The target is an AraC family ligand binding domain-containing protein from Clostridioides difficile, possibly just one domain of it: MNTLKHESVNIHDDIGVKLYLSIDNGSFTVKHWHYSLEVILILNGSFNLFIDNERLNLKENDLIILNPKQIHSAICSDGNESIVLQIPYKFLEENIPNINELRINYKELLTDTDNTNVNKLKNTLNELYKIYSKEPQLYILYSKILLYEFLYILYVNYSI

The starting design is a 63-residue helical minibinder: SKVEELKAKLRAILSKGLSWEEFEDALEEIFLEAEASGLSEEEKEEFRKVLKEVIREFEKQNQ

The binder's second and third helices lie across target strands that expose the hydrophobic side chains F28, F50 and I75. Nearby target loops supply V30, the positive K5 and K31, and the polar N25 and S77. All structures and binding changes here come from computational prediction, and none is measured. Each round alters the best design so far, called the parent.

## Round 1: K16Q

Problem: What consequence does K16Q have for predicted binding?

Solution: Essentially none, so the parent stays. Position 16 lies in the binder's first helix, where neither lysine nor glutamine makes a lasting contact with the target.

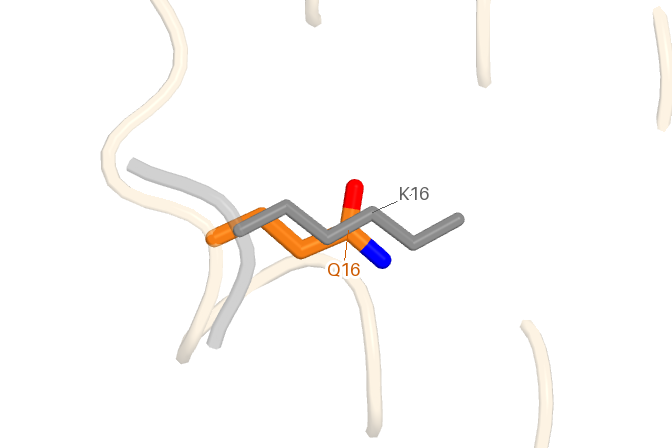
K16Q, with no target residue close enough to draw; close-ups show old side chains in gray, new ones in orange and target residues in blue. Each close-up shows one of several predicted models, with close polar atoms joined by dashes; the text goes by what most predictions agree on, which may be fewer bonds.

## Round 2: R56K

Problem: Would you expect R56K to destabilise the complex?

Solution: No, predicted stability stays about the same, and the parent is kept. In helix 3, arginine forms a salt bridge with target D78, while the shorter lysine only grazes target S77 and D78. That bridge seems to contribute little.

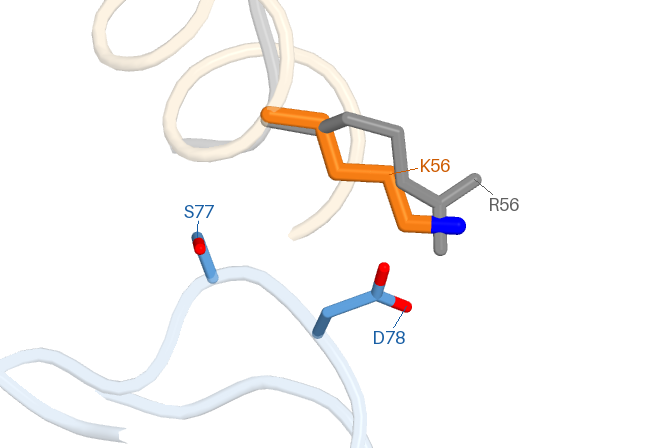
R56K beside target S77 and D78.

## Round 3: L27K and K52R

Problem: Could L27K with K52R weaken the interaction?

Solution: Yes, the prediction is far worse, and both are discarded. In the parent, L27 of helix 2 rests on target F28 and I75, while K52 of helix 3 touches target N25 and G26 and hydrogen-bonds to the N25 backbone. The variant cannot be placed reliably on the target. Burying a charge among hydrophobic residues makes L27K the likelier cause, though the changes are tested together.

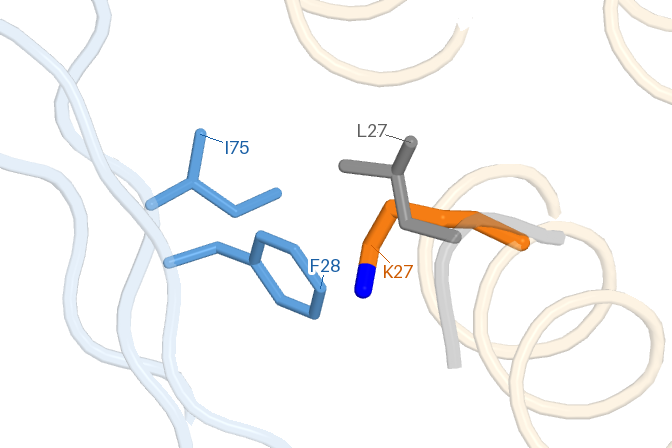
L27K with target F28 and I75.

## Round 4: E21I

Problem: Does E21I tend to improve or spoil binding?

Solution: It improves predicted binding, and the variant becomes the parent. The helix 2 glutamate only brushes target F50 and R55, whereas isoleucine packs against target F50 and E54. A branched hydrocarbon probably suits the aromatic ring better, and it also removes a negative charge near the acidic E54.

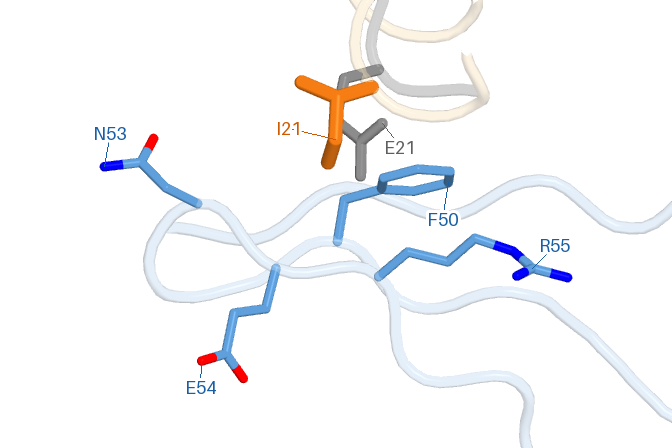
E21I among target F50, N53, E54 and R55.

## Round 5: I21S and E24Q

Problem: Would you expect I21S with E24Q to help the binder engage the target?

Solution: No, the pair is predicted to hinder engagement, so the parent stands. Serine loses isoleucine's packing on target F50 and E54. One turn along helix 2, glutamine keeps E24's contacts with target F28, F50 and I75 and its hydrogen bond to target S73, but cannot form the salt bridge with target K31. Either loss could explain the decline.

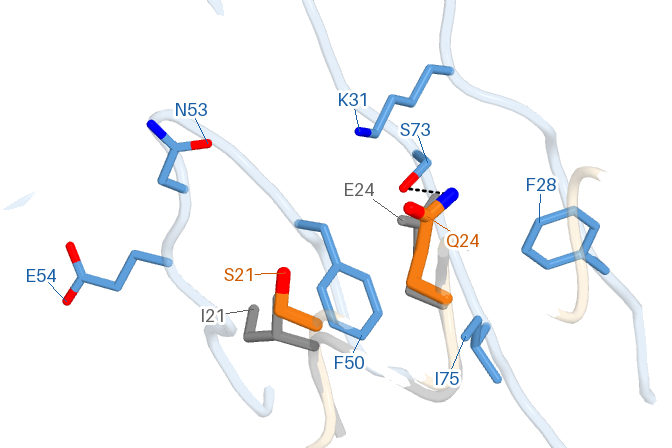
I21S and E24Q near target F28, K31, F50, E54, S73 and I75.

## Round 6: W20Y and E28Q

Problem: How should the variant with W20Y and E28Q rank against the parent?

Solution: Below it in predicted binding, so neither change is kept. In helix 2, tryptophan spans target N48, F50, R55 and I75, but the smaller tyrosine reaches only F50 and R55. Glutamine at 28 retains contact with target V30 and K31, including the backbone hydrogen bond, but leaves target F28. Reduced packing at either position is a plausible cause.

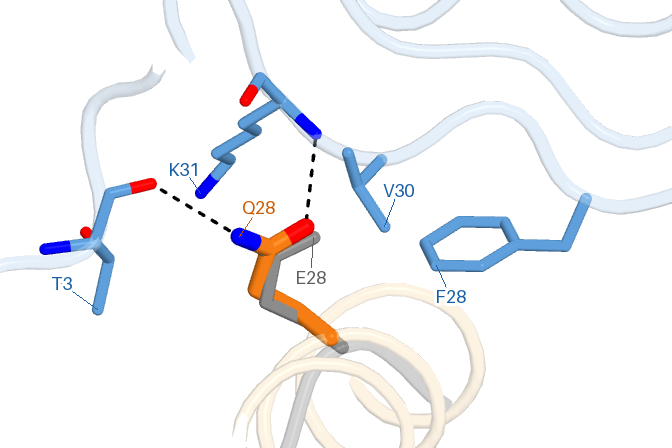
E28Q near target T3, F28, V30 and K31.

## Round 7: R56K

Problem: What does R56K do to predicted binding now that the parent carries I21?

Solution: Binding is about unchanged, and R56 stays. This time lysine preserves the salt bridge with target D78 but loses arginine's hydrogen bond to the target S77 backbone, apparently at little cost.

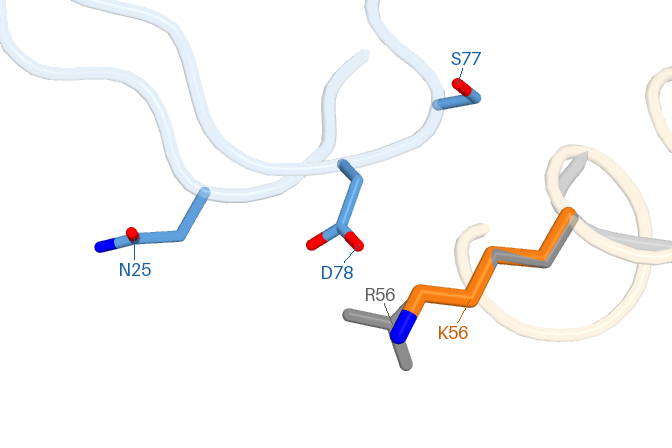
R56K with target N25, S77 and D78.

## Round 8: W20Q and L51V

Problem: Would you expect W20Q with L51V to destabilise the complex?

Solution: Yes, the predicted loss is large, and the parent remains. No dependable bound arrangement emerges. The parent's W20 covers target N48, F50, R55 and I75, while L51 in helix 3 hardly reaches target F28. Losing the broad ring is the more obvious suspect, although valine could also disturb the binder's own packing.

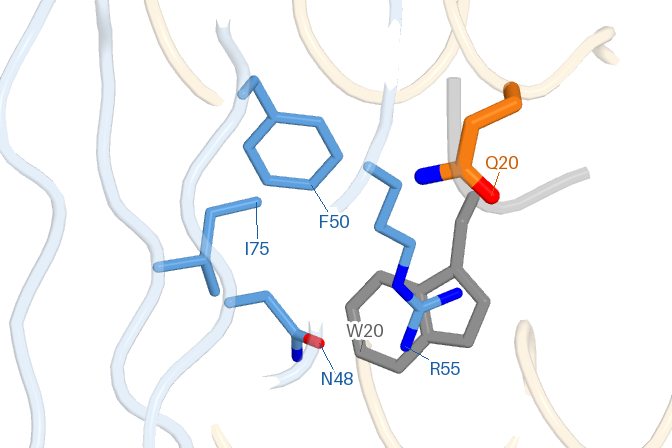
W20Q with target N48, F50, R55 and I75.

## Round 9: E28N and F31Y

Problem: Could E28N with F31Y weaken the interaction?

Solution: Unlikely; the pair is predicted to strengthen it, and both join the parent. In helix 2, the shorter asparagine leaves target V30 but still touches target F28 and K31 and hydrogen-bonds to the K31 backbone. Tyrosine sits on target F28 and V30 just as phenylalanine does. Binder L32 now reaches V30, while binder E24 loses contact with F28. The helix may settle into a better fit, but neither change can be credited alone.

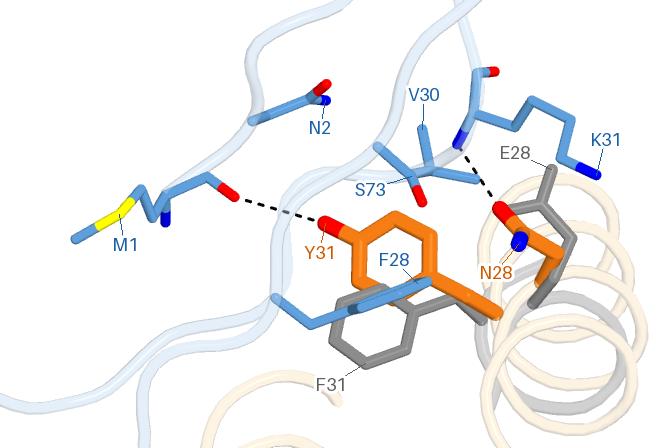
E28N and F31Y near target F28, V30, K31 and S73.

## Round 10: R56K

Problem: With N28 and Y31 in the binder, does R56K improve or spoil binding?

Solution: It is predicted to do neither, and the parent is retained. Both side chains lie against target S77, and only arginine hydrogen-bonds to its backbone. Again that bond looks dispensable.

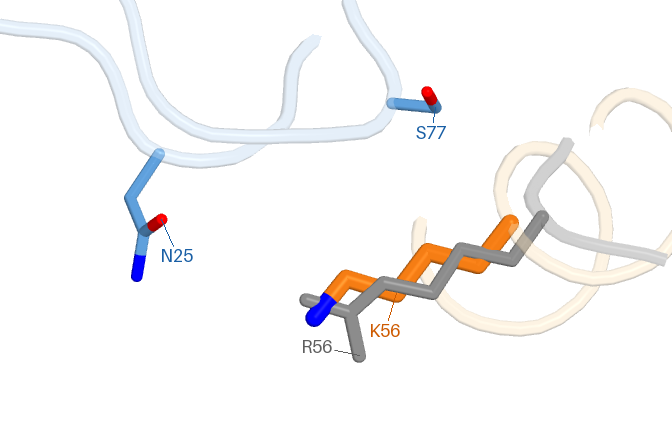
R56K beside target N25 and S77.

## Round 11: E59R

Problem: Would you expect E59R to help the binder engage the target?

Solution: No, modelled engagement is poorer, so the change is dropped. Late in helix 3, glutamate hydrogen-bonds to target S77 but sits near the like charge of target D78. Arginine removes that repulsion, yet only skims target C76 and S77. Binder N28 gains contact with target V30, but binder I55 and R56 lose interactions with S77, and binder E24 leaves target I75. The bulkier side chain may unsettle the fit.

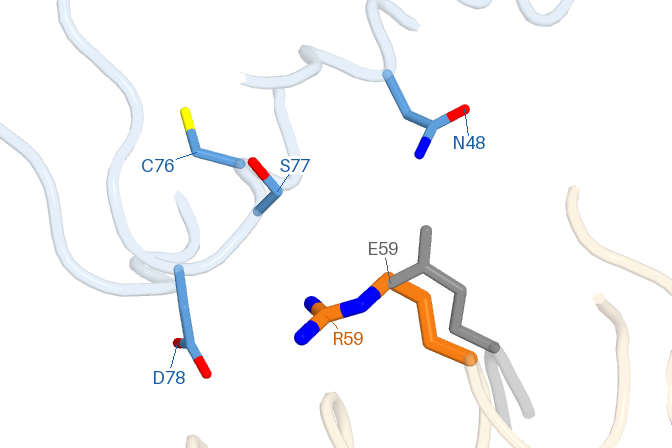
E59R near target N48, C76, S77 and D78.

## Round 12: E24Y and R56S

Problem: How should the variant with E24Y and R56S rank against the parent?

Solution: Far below it in predicted binding, so both are set aside. Tyrosine touches more of the target, adding hydrogen bonds to the backbone of T29 and K31, but gives up the K31 salt bridge. Binder W20 and L27 both lose target I75, and binder N28 no longer packs against K31, suggesting that the ring displaces its neighbours. Serine at 56 also loses target S77, so the cause is not isolated.

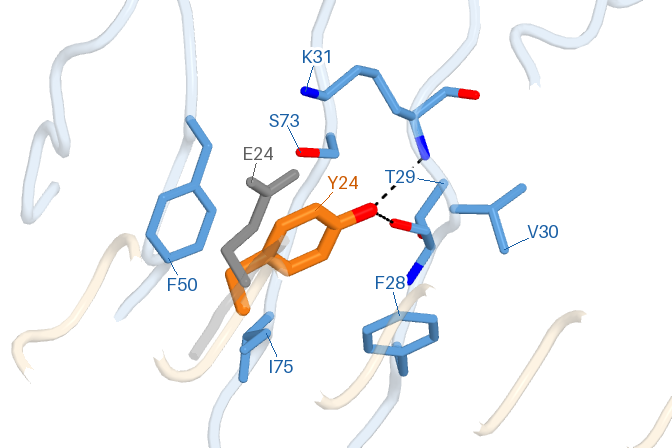
E24Y among target F28, T29, K31, F50, S73 and I75.

## Round 13: E59G

Problem: What consequence does E59G have for predicted binding?

Solution: Binding becomes stronger, giving a new parent. Glycine gives up the hydrogen bond to target S77 and removes the charge near target D78. Binder I55 gains packing on target G26, S27 and F28. This comes despite lost interactions between binder D25, L51 and R56 and target K31, F28 and S77, respectively. Since arginine also removes the negative charge yet fares worse, making room for helix 3 may matter more than charge alone.

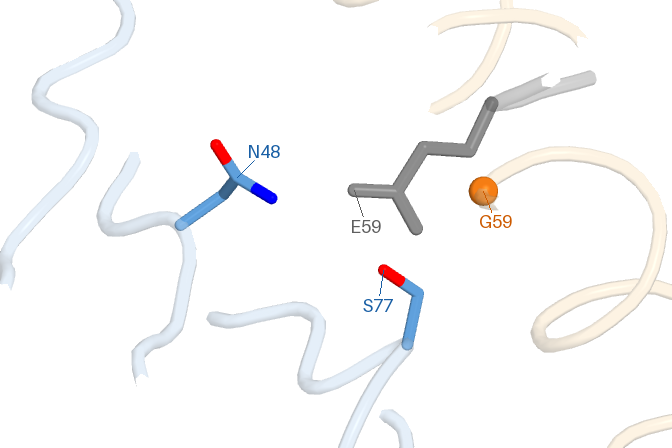
E59G near target N48 and S77.

## Round 14: E29D

Problem: Would you expect E29D to destabilise the complex?

Solution: No, computed stability is similar, and the parent stays. This helix 2 glutamate has no persistent target partner, and aspartate only grazes target N2. Nearby contacts shift, with binder D25 regaining its salt bridge to target K31, but bring no clear benefit.

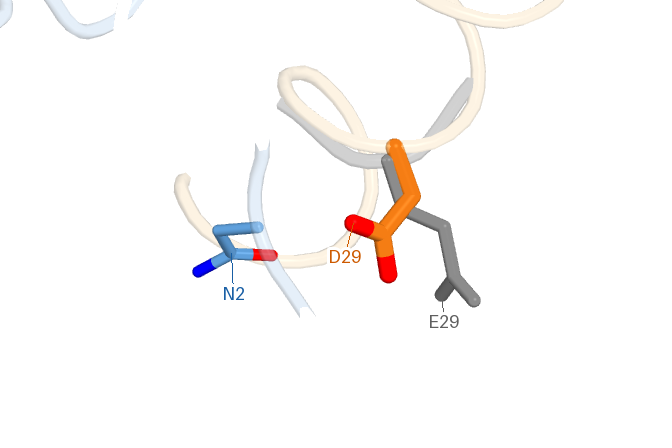
E29D beside target N2.

## Round 15: E35D

Problem: Could E35D weaken the interaction?

Solution: Unlikely; predicted binding stays similar, and E35 is retained. From helix 2, either acid forms a salt bridge with target K5. The shorter aspartate loses the accompanying packing, which suggests that reach matters little here.

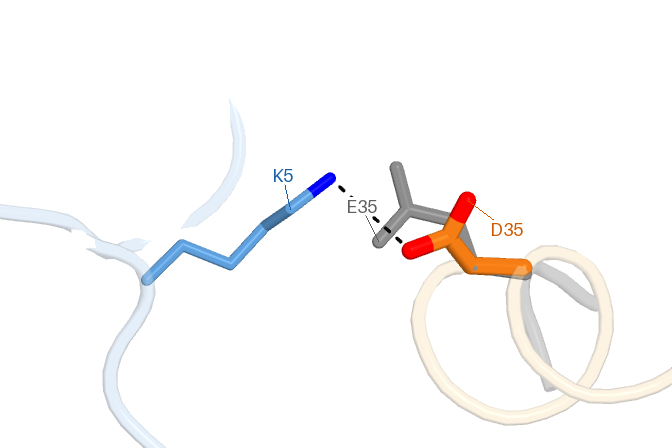
E35D with target K5.

## Round 16: R48Q and K52R

Problem: Does R48Q with K52R tend to improve or spoil binding?

Solution: The prediction shows neither, so the parent holds. In helix 3, position 48 stays clear of the target with either residue, and arginine at 52 lies on target G26 as lysine does. This tolerance points further to L27K as the trouble in round 3, although the parents differ.

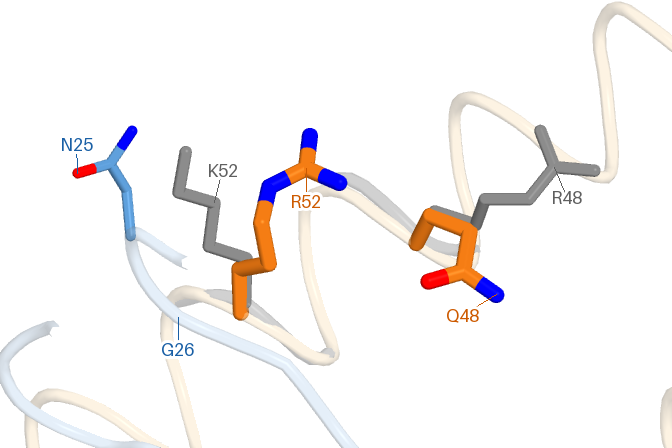
R48Q and K52R, with target N25 and G26.

## What the target wants

The best design comes from round 13 and carries E21I, E28N, F31Y and E59G. It has a confidently modelled interface and is predicted to bind far better than the start: SKVEELKAKLRAILSKGLSWIEFEDALNEIYLEAEASGLSEEEKEEFRKVLKEVIREFGKQNQ

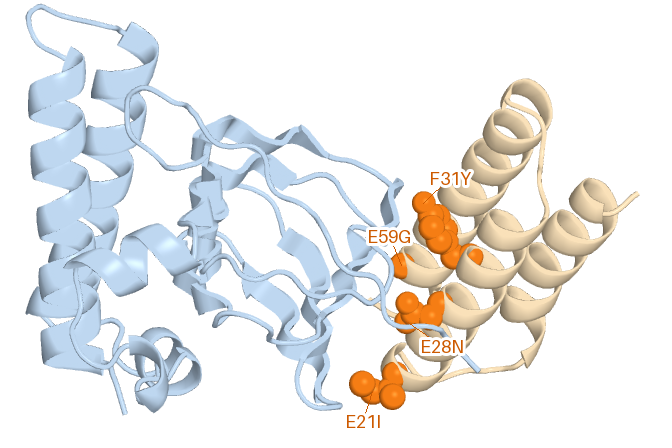
The final complex, with the target in pale blue, the binder in pale orange and side chains that differ from the start as orange spheres.

The predictions favor hydrophobic cover over target F28, F50 and I75. Helix 2 supplies a broad ring at W20, a branched side chain at I21, and further packing from F23 and L27, while I55 contributes from helix 3. Alongside these, they favor glutamate at binder position 24 for target K31 and S73, and the pair N28 and Y31 by target F28, V30 and K31. Glycine is the best residue tried at binder position 59.

The binder has more freedom elsewhere: either acid at 35 pairs with target K5, and lysine or arginine serves at 52 and 56. The predictions argue against arginine at 59 and, on the less certain evidence of paired changes, against a charge at 27, a smaller residue at 20, serine at 21, and a neutral or bulky replacement for E24.